# Reading a nanobody interface, variant by variant

A tryptophan on a helix is the landmark of this site on a glycosyltransferase family 2 protein from Enterococcus innesii. The binder is a nanobody. All structures and binding effects here are computed, not measured.

Target: MNKIAIVVLNYENYWDTIECLISLLEQKECNIEIIVIDNGSKNESIDYLKEFSDYPNITIISSPENLGFSQGNNIGIHYAIETLKIKKVFVLNNDTIIDDEFFFES

Starting nanobody: QVQLVESGGGLVQAGGSLRLSCAASGSISSIILMGWYRQAPGKQRELVATIFSSGSAEYADSVKGRFTISRDNAKNTVYLQMNSLKPEDTAVYYCRHVSLSGRNADTYWGQGTQVTVSS

A model of the two together, with the target as the first chain:
């Protein structure tokens, strides 16, 4: 089964990001690695996202500053390809909720 | 299969208080968060409050300062203290537990308890 990487960018709207993560983790039939980029949030984002840091398929990466949408996501894409050696990488908006039909159709 | 059981709902006059509780009937390991959602007729289910196992809590803006969420990790029980209730708080309130174990999450929902706030 081919592993896929999902990159999710967080900037201050951490509850959307958390619900996105939960929906991804509920996908039992997919071999998913999740990479969350906190793009220099000034609020409690990293504190809440770190609640997930002990889980084996979740990586939290913090930028010290907001690098914008493209550069922020590129941190996650680079990590997926170069560190995790995963070739199939998807970028999701943090307000996306994934269900089973999404992955079976793509 | 684990059941979540809500209690404490009912009819109350505006300005009153209710305390909801929700317990799991079976064993759920690795509960990362517990929470309350509500759904009024004709509306989508919305977040009311959640609380992480660490004690960190999040509230919808509409309930901040009036509602307090708490949890008892030993009993896998979540509570919602609802003060200064308003007619717009009328809804079915659903309990949620999210377990996160290994590489997987599971969400559990209760059947809901009706809260009705009369003027």
């Amino acid at each position: 089964m081919n592993k896929i990487a999902i990159v999710v960018l967080n900037y201050e709207n951490y509850w959307d990001t958390i619900e996105c993560l939960i929906s991804l983790l509920e996908q039992k039939e997919c071999n998913i690695e999740i990479i969350v980029i906190d793009n220099g949030s000034k609020n409690e984002s990293i504190d809440y996202l770190k609640e997930f840091s002990d889980y084996p398929n979740i990586t939290i990466i913090s930028s010290p500053e907001n690098l914008g949408f493209s550069q922020g996501n590129n941190i996650g894409i680079h990590y997926a390809i170069e560190t995790l050696k995963i070739k199939k990488v998807f970028v999701l908006n943090n307000d996306t909720i994934i269900d089973d039909e999404f992955f079976f159709e793509s | 299969q684990v059941q979540l059981v809500e209690s404490g709902g009912g009819l109350v006059q505006a300005g009153g208080s209710l305390r909801l509780s929700c317990a799991a009937s079976g064993s759920i390991s690795s509960i990362i968060l517990m929470g309350w959602y509500r759904q009024a007729p004709g509306k989508q289910r919305e977040l009311v409050a959640t609380i992480f196992s660490s004690g960190s809590a999040e509230y919808a803006d509409s309930v901040k300062g009036r509602f307090t969420i708490s949890r008892d990790n030993a009993k896998n029980t979540v509570y919602l203290q609802m003060n200064s209730l308003k007619p717009e708080d009328t809804a079915v309130y659903y309990c949620r537990h999210v377990s996160l174990s290994g590489r997987n999450a599971d969400t559990y929902w209760g059947q809901g308890t009706q809260v009705t706030v009369s003027s």

Numbering runs sequentially along each chain, not by an antibody scheme. Each variant builds on the best design so far, and its substitutions carry forward only if it ranks higher.

## Variant 1

Q: With R to W at position 96 and A to N at 105, both in CDR3, is predicted binding tighter or looser?

A: Far looser, with no reliable pose. Binder R96 forms a salt bridge with target E19, which tryptophan cannot replace. Binder A105 nestles against target L25 and hydrogen-bonds through its backbone to L25 and K28. Either substitution could be responsible.

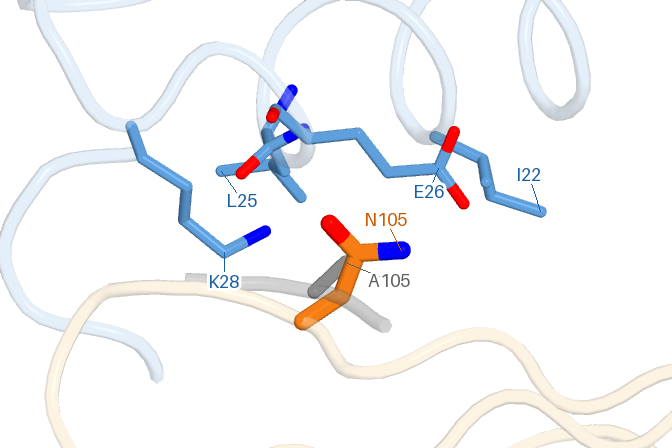
A to N at 105, overlaid on the earlier pose near target L25 and K28, with the old side chain gray, the new one orange and target residues blue. Only one of the repeated predictions is pictured each time, with dashes for its possible hydrogen bonds; some don't hold up in repeat predictions, and the text doesn't count them.

## Variant 2

Q: Can N to Y at position 104 in CDR3 out-bind the starting design in the model?

A: Yes, it can, and it carries forward. The asparagine touches target K28, while tyrosine reaches Q27 too, so its broad ring probably covers more of this loop. Binder I32 also gains contact with target Y55.

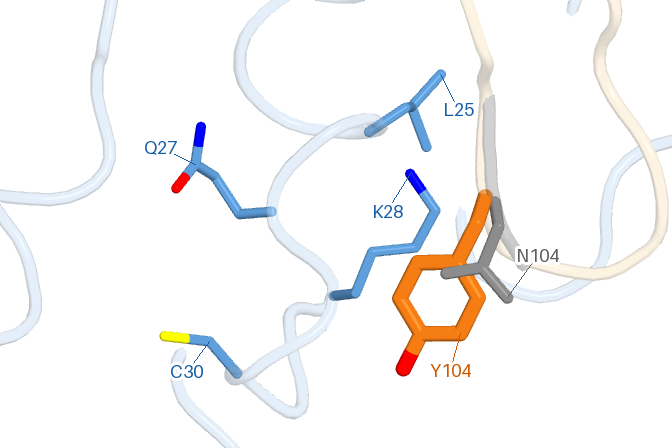
N to Y at 104, beside target Q27 and K28.

## Variant 3

Q: Would L to I at position 33 in CDR1 be a predicted gain or loss?

A: Neither one. Leucine only grazes target W15, I18 and I22. Isoleucine rests against W15, but exchanging these similar hydrophobic side chains makes little difference.

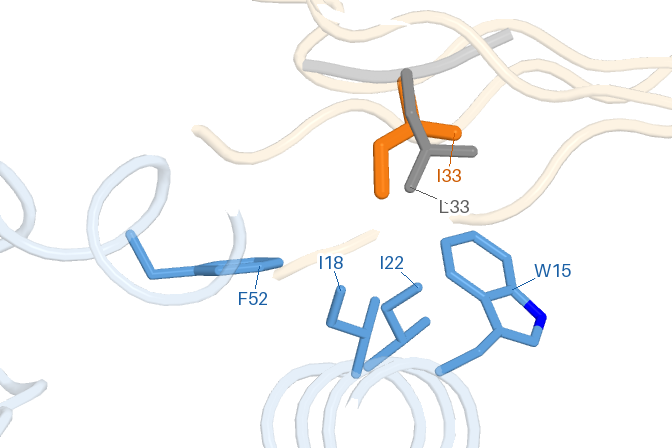
L to I at 33, near target W15, I18 and I22.

## Variant 4

Q: What do E to D at position 58 in CDR2 and A to I at 105 do to modelled binding?

A: They impair it severely, leaving no trustworthy pose. Binder E58 touches and hydrogen-bonds to target Y14, which the shorter aspartate may not reach. Branched isoleucine might also crowd target L25.

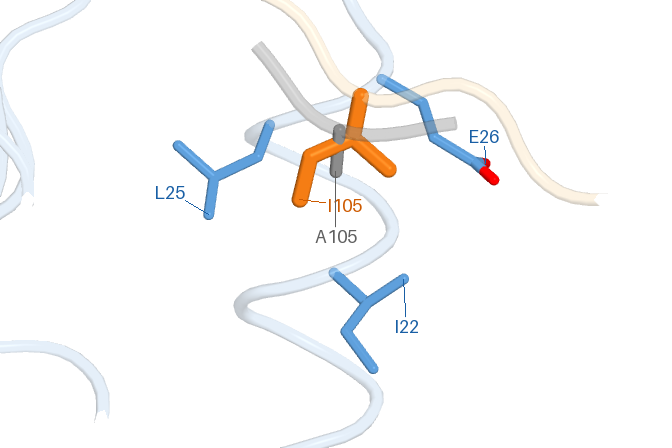
A to I at 105, near target I22, L25 and E26.

## Variant 5

Q: Do R to S at position 103 and Y to L at 104, both in CDR3, reduce predicted affinity?

A: Yes, greatly. Binder R103 has a salt bridge to target E33 and a backbone hydrogen bond to N57, whereas serine merely brushes the surface. Leucine keeps contact with target K28 but not Q27, and binder A105 loses its bond to K28. The loop seems to loosen at several points.

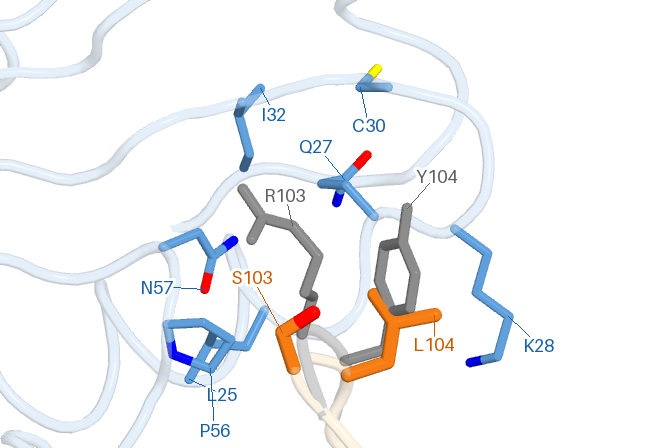
R to S at 103 and Y to L at 104, near target Q27, K28 and N57.

## Variant 6

Q: With I to T at position 32 in CDR1 and S to Y at 53 in CDR2, is expected binding tighter or looser?

A: Looser. Threonine trades isoleucine's packing against target F52 and Y55 for a hydrogen bond to Y55, and binder L100 leaves target L25. Position 53 makes no lasting contact either way, so lost packing is a plausible cause.

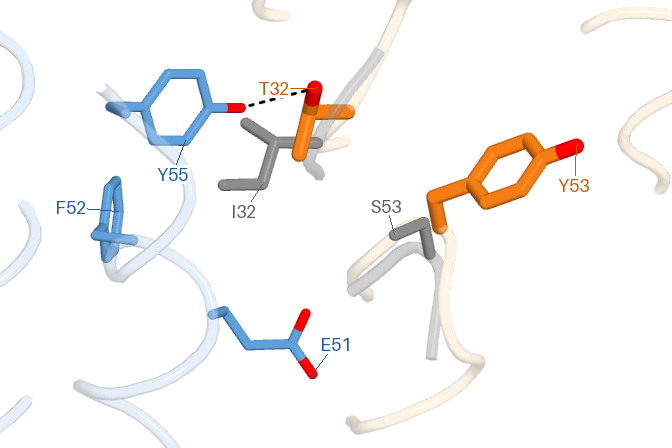
I to T at 32 and S to Y at 53, near target E51, F52 and Y55.

## Variant 7

Q: With Y to I at position 104 and A to R at 105, can the modelled variant out-bind the best design so far?

A: No, it falls far short, and no dependable pose emerges. The ring against target Q27 and K28 is gone, and a long, charged side chain replaces the methyl against L25. Their effects cannot be separated.

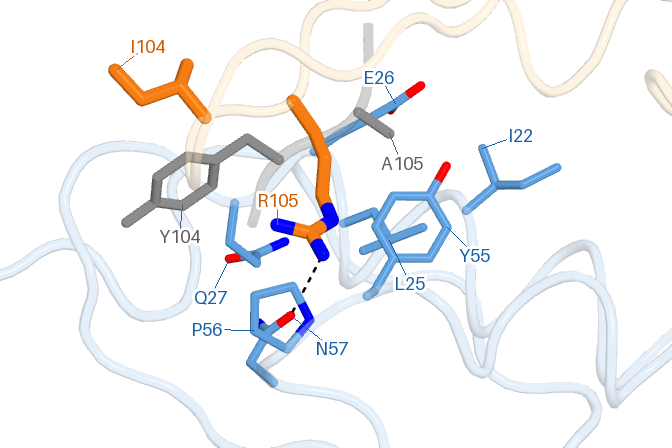
Y to I at 104 and A to R at 105, near target L25 and Q27.

## Variant 8

Q: Would T to R at position 107 in CDR3 be a predicted gain or loss?

A: A loss. Threonine hydrogen-bonds to target E26 through both backbone and side chain. Arginine instead lies against E26 and forms a salt bridge. The short, well-placed hydrogen bonds appear to be worth more than a flexible charge pair.

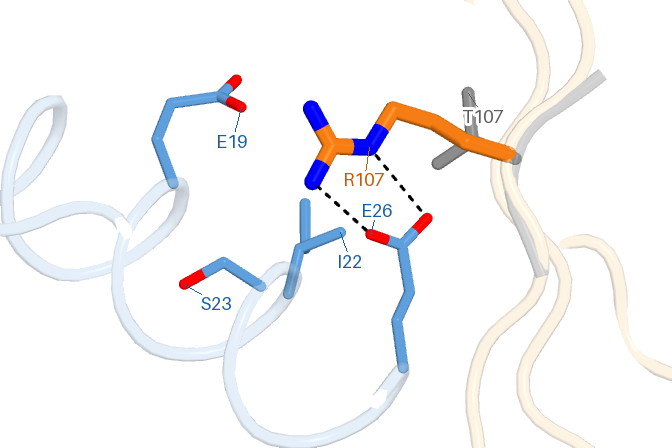
T to R at 107, beside target E26.

## Variant 9

Q: What do I to K at position 32 and S to L at 56 in CDR2 do to computed binding?

A: They enhance it, and both carry forward. Position 32 moves from target F52 and Y55 to E51, where lysine forms a salt bridge and hydrogen-bonds to the backbone. Leucine keeps serine's contact with target Y48 and adds E51. Charge pairing, wider packing or both may help.

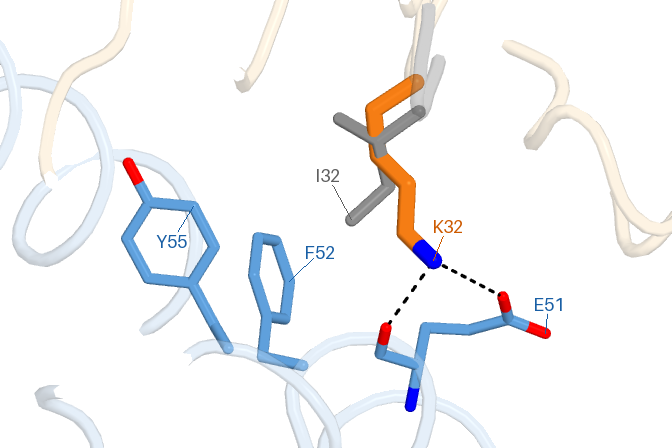
I to K at 32, near target E51, F52 and Y55.

## Variant 10

Q: Do S to D at position 53 and E to L at 58 reduce predicted affinity?

A: No, they raise it, and both are kept. Leucine gives up glutamate's hydrogen bond to target Y14 but lies against Y14, W15 and now Y48, an aromatic patch suited to a hydrophobic partner. Aspartate brings a previously uninvolved position near the like-charged target E51, and binder F52 loses contact with W15. Leucine is the likelier contributor, though it is not tested alone.

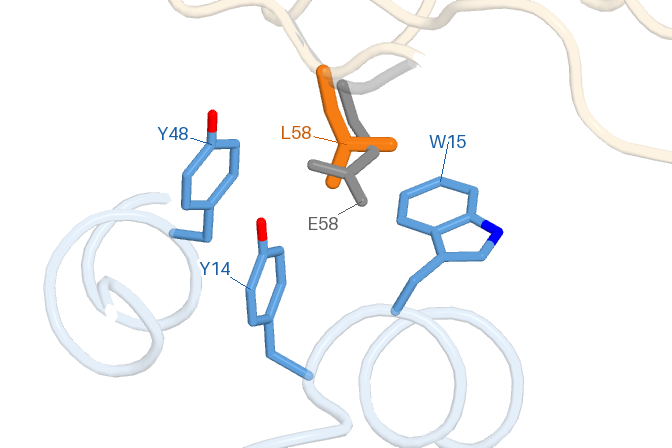
E to L at 58, among target Y14, W15 and Y48.

## Variant 11

Q: With L to M at position 100 and S to R at 101, both in CDR3, is modelled binding tighter or looser?

A: Neither; it roughly matches the best design so far. Methionine keeps leucine's contacts with target F52 and Y55, though not L25. Neither residue at 101 steadily touches the target.

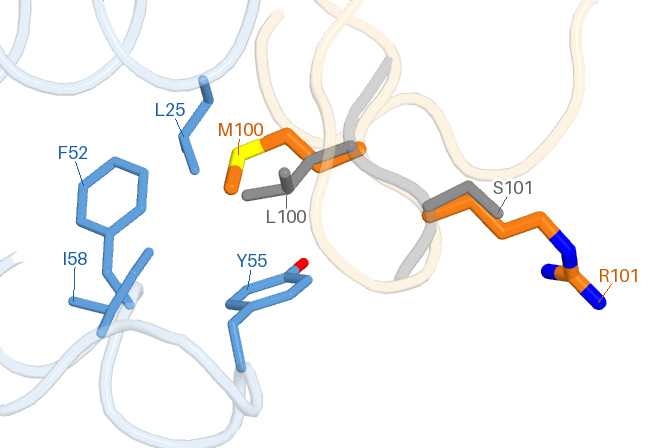
L to M at 100 and S to R at 101, near target L25, F52 and Y55.

## Variant 12

Q: Is a variant with S to N at position 30 in CDR1 and L to M at 100 predicted to out-bind the best design so far?

A: No, it about ties. Position 30 has no stable contact before or after, and here methionine meets target L25, F52 and Y55 as leucine does. This hydrophobic patch apparently accepts either.

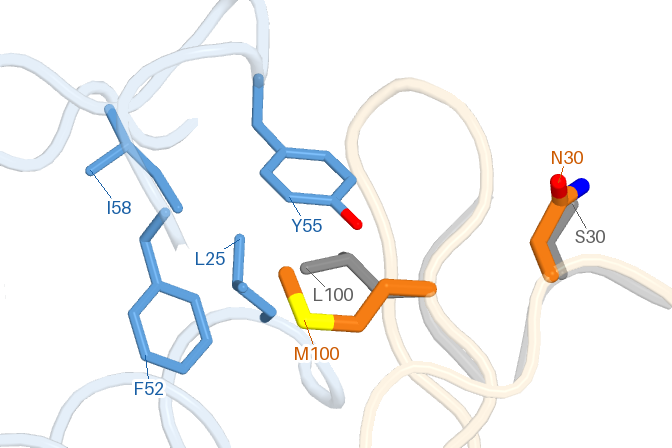
S to N at 30 and L to M at 100, with target L25, F52 and Y55.

## Variant 13

Q: Would R to L at position 103 and A to R at 105 be an expected gain or loss?

A: A loss. Leucine drops the links from 103 to target N31, E33 and N57. Arginine at 105 touches L25 and Y55 and hydrogen-bonds to N57, but lacks alanine's backbone bonds. The pose shifts, breaking the bond from binder Y37 to target E19, and new contacts elsewhere do not seem to compensate.

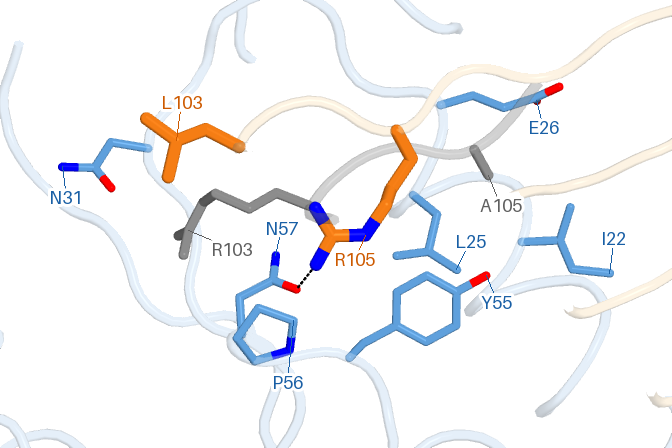
R to L at 103 and A to R at 105, near target L25, Y55 and N57.

## Variant 14

Q: What do L to P at position 58 and Y to G at 104 do to predicted binding?

A: They impair it. Proline still meets target Y14, W15 and Y48, but the neighboring binder A57 loses its backbone bond to Y48. Glycine only skims target K28, and binder L100 parts from target L25 and F52. Both substitutions may disturb the backbone's shape.

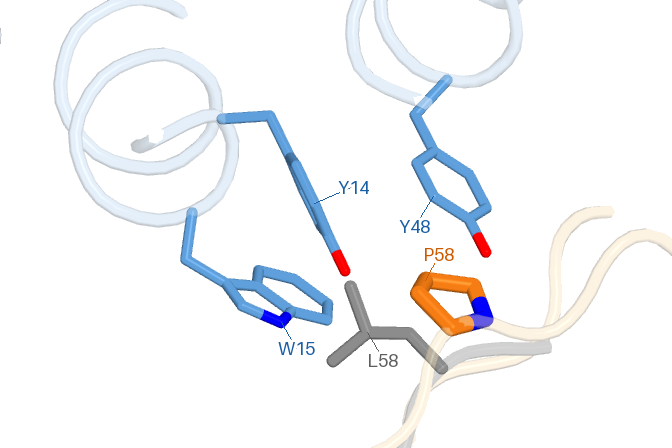
L to P at 58, among target Y14, W15 and Y48.

## Variant 15

Q: Do K to P at position 32 and A to Q at 105 reduce computed affinity?

A: Yes, sharply. Proline touches target D54 and Y55 but cannot keep lysine's bonds to E51. Glutamine meets L25 and Y55 without alanine's backbone bonds. The pose moves much as in variant 13, suggesting that a larger residue at 105 displaces the binder.

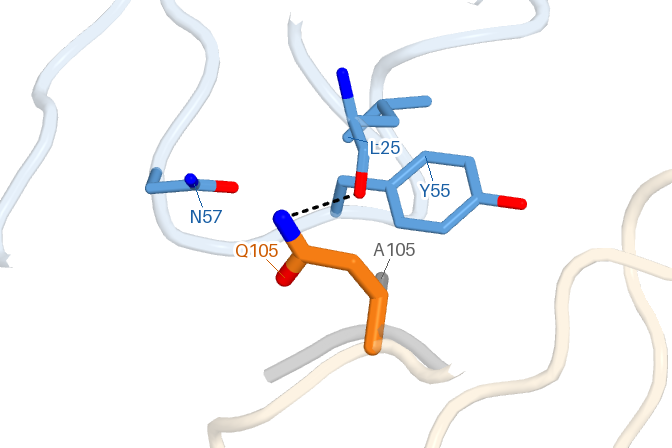
A to Q at 105 near target L25, Y55 and N57, with the old binder overlaid on the new pose.

## Variant 16

Q: With F to G at position 52 in CDR2 and D to Y at 53, is predicted binding tighter or looser?

A: Far looser. Binder F52 lies against target Y48, E51 and F52, and glycine probably leaves a hollow there. Tyrosine removes the like charge near E51 but hardly touches it. Binder K32 switches its salt bridge from target E51 to D54, and binder L100 loses packing.

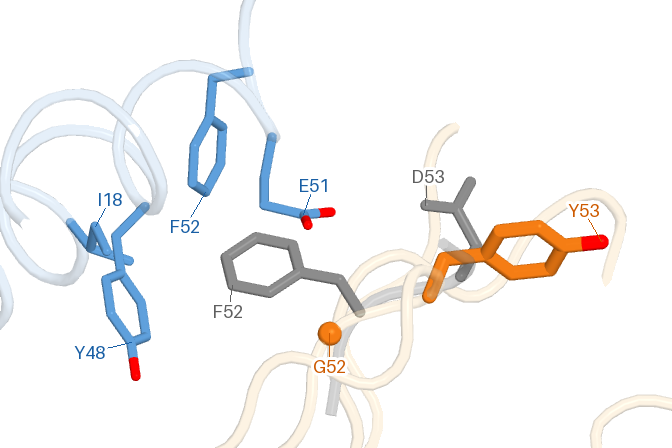
F to G at 52 and D to Y at 53, near target Y48, E51 and F52.

## What this target wants

The best design overall is variant 10, predicted to bind far better than the start, with a confidently modelled interface. It carries I to K at position 32, S to D at 53, S to L at 56, E to L at 58 and N to Y at 104.

Final nanobody: QVQLVESGGGLVQAGGSLRLSCAASGSISSIKLMGWYRQAPGKQRELVATIFDSGLALYADSVKGRFTISRDNAKNTVYLQMNSLKPEDTAVYYCRHVSLSGRYADTYWGQGTQVTVSS

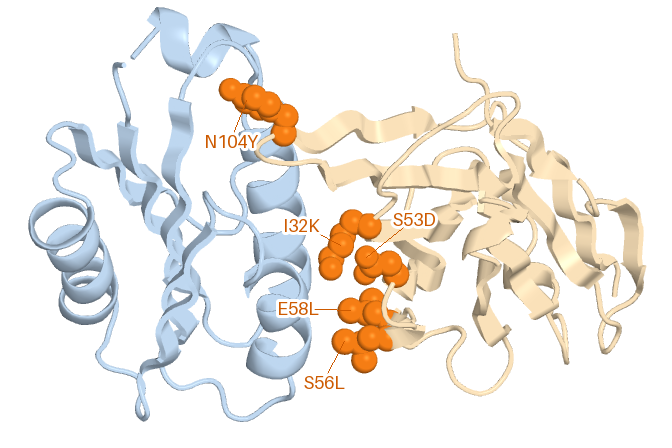
The final complex, with the target pale blue, the binder pale orange and side chains that differ from the start as orange spheres.

The predictions favor hydrophobic cover for the target's aromatic residues: binder F52, L56 and L58 across the Y14, W15, Y48 and F52 surface, and leucine or methionine at 100 against F52 and Y55. They also favor a tyrosine ring at 104 beside target K28.

Around this packing, the favored design pairs binder K32, R96, R103 and D106 with target E51, E19, E33 and K28, respectively. Binder T107 hydrogen-bonds to target E26, and small A105 lets the backbone bond to target L25.

The predictions argue against arginine at 107. They also discourage enlarging 105, removing the arginine at 96 or 103, placing glycine at 52 or 104, and placing proline at 32 or 58, although each of these is seen only alongside another substitution.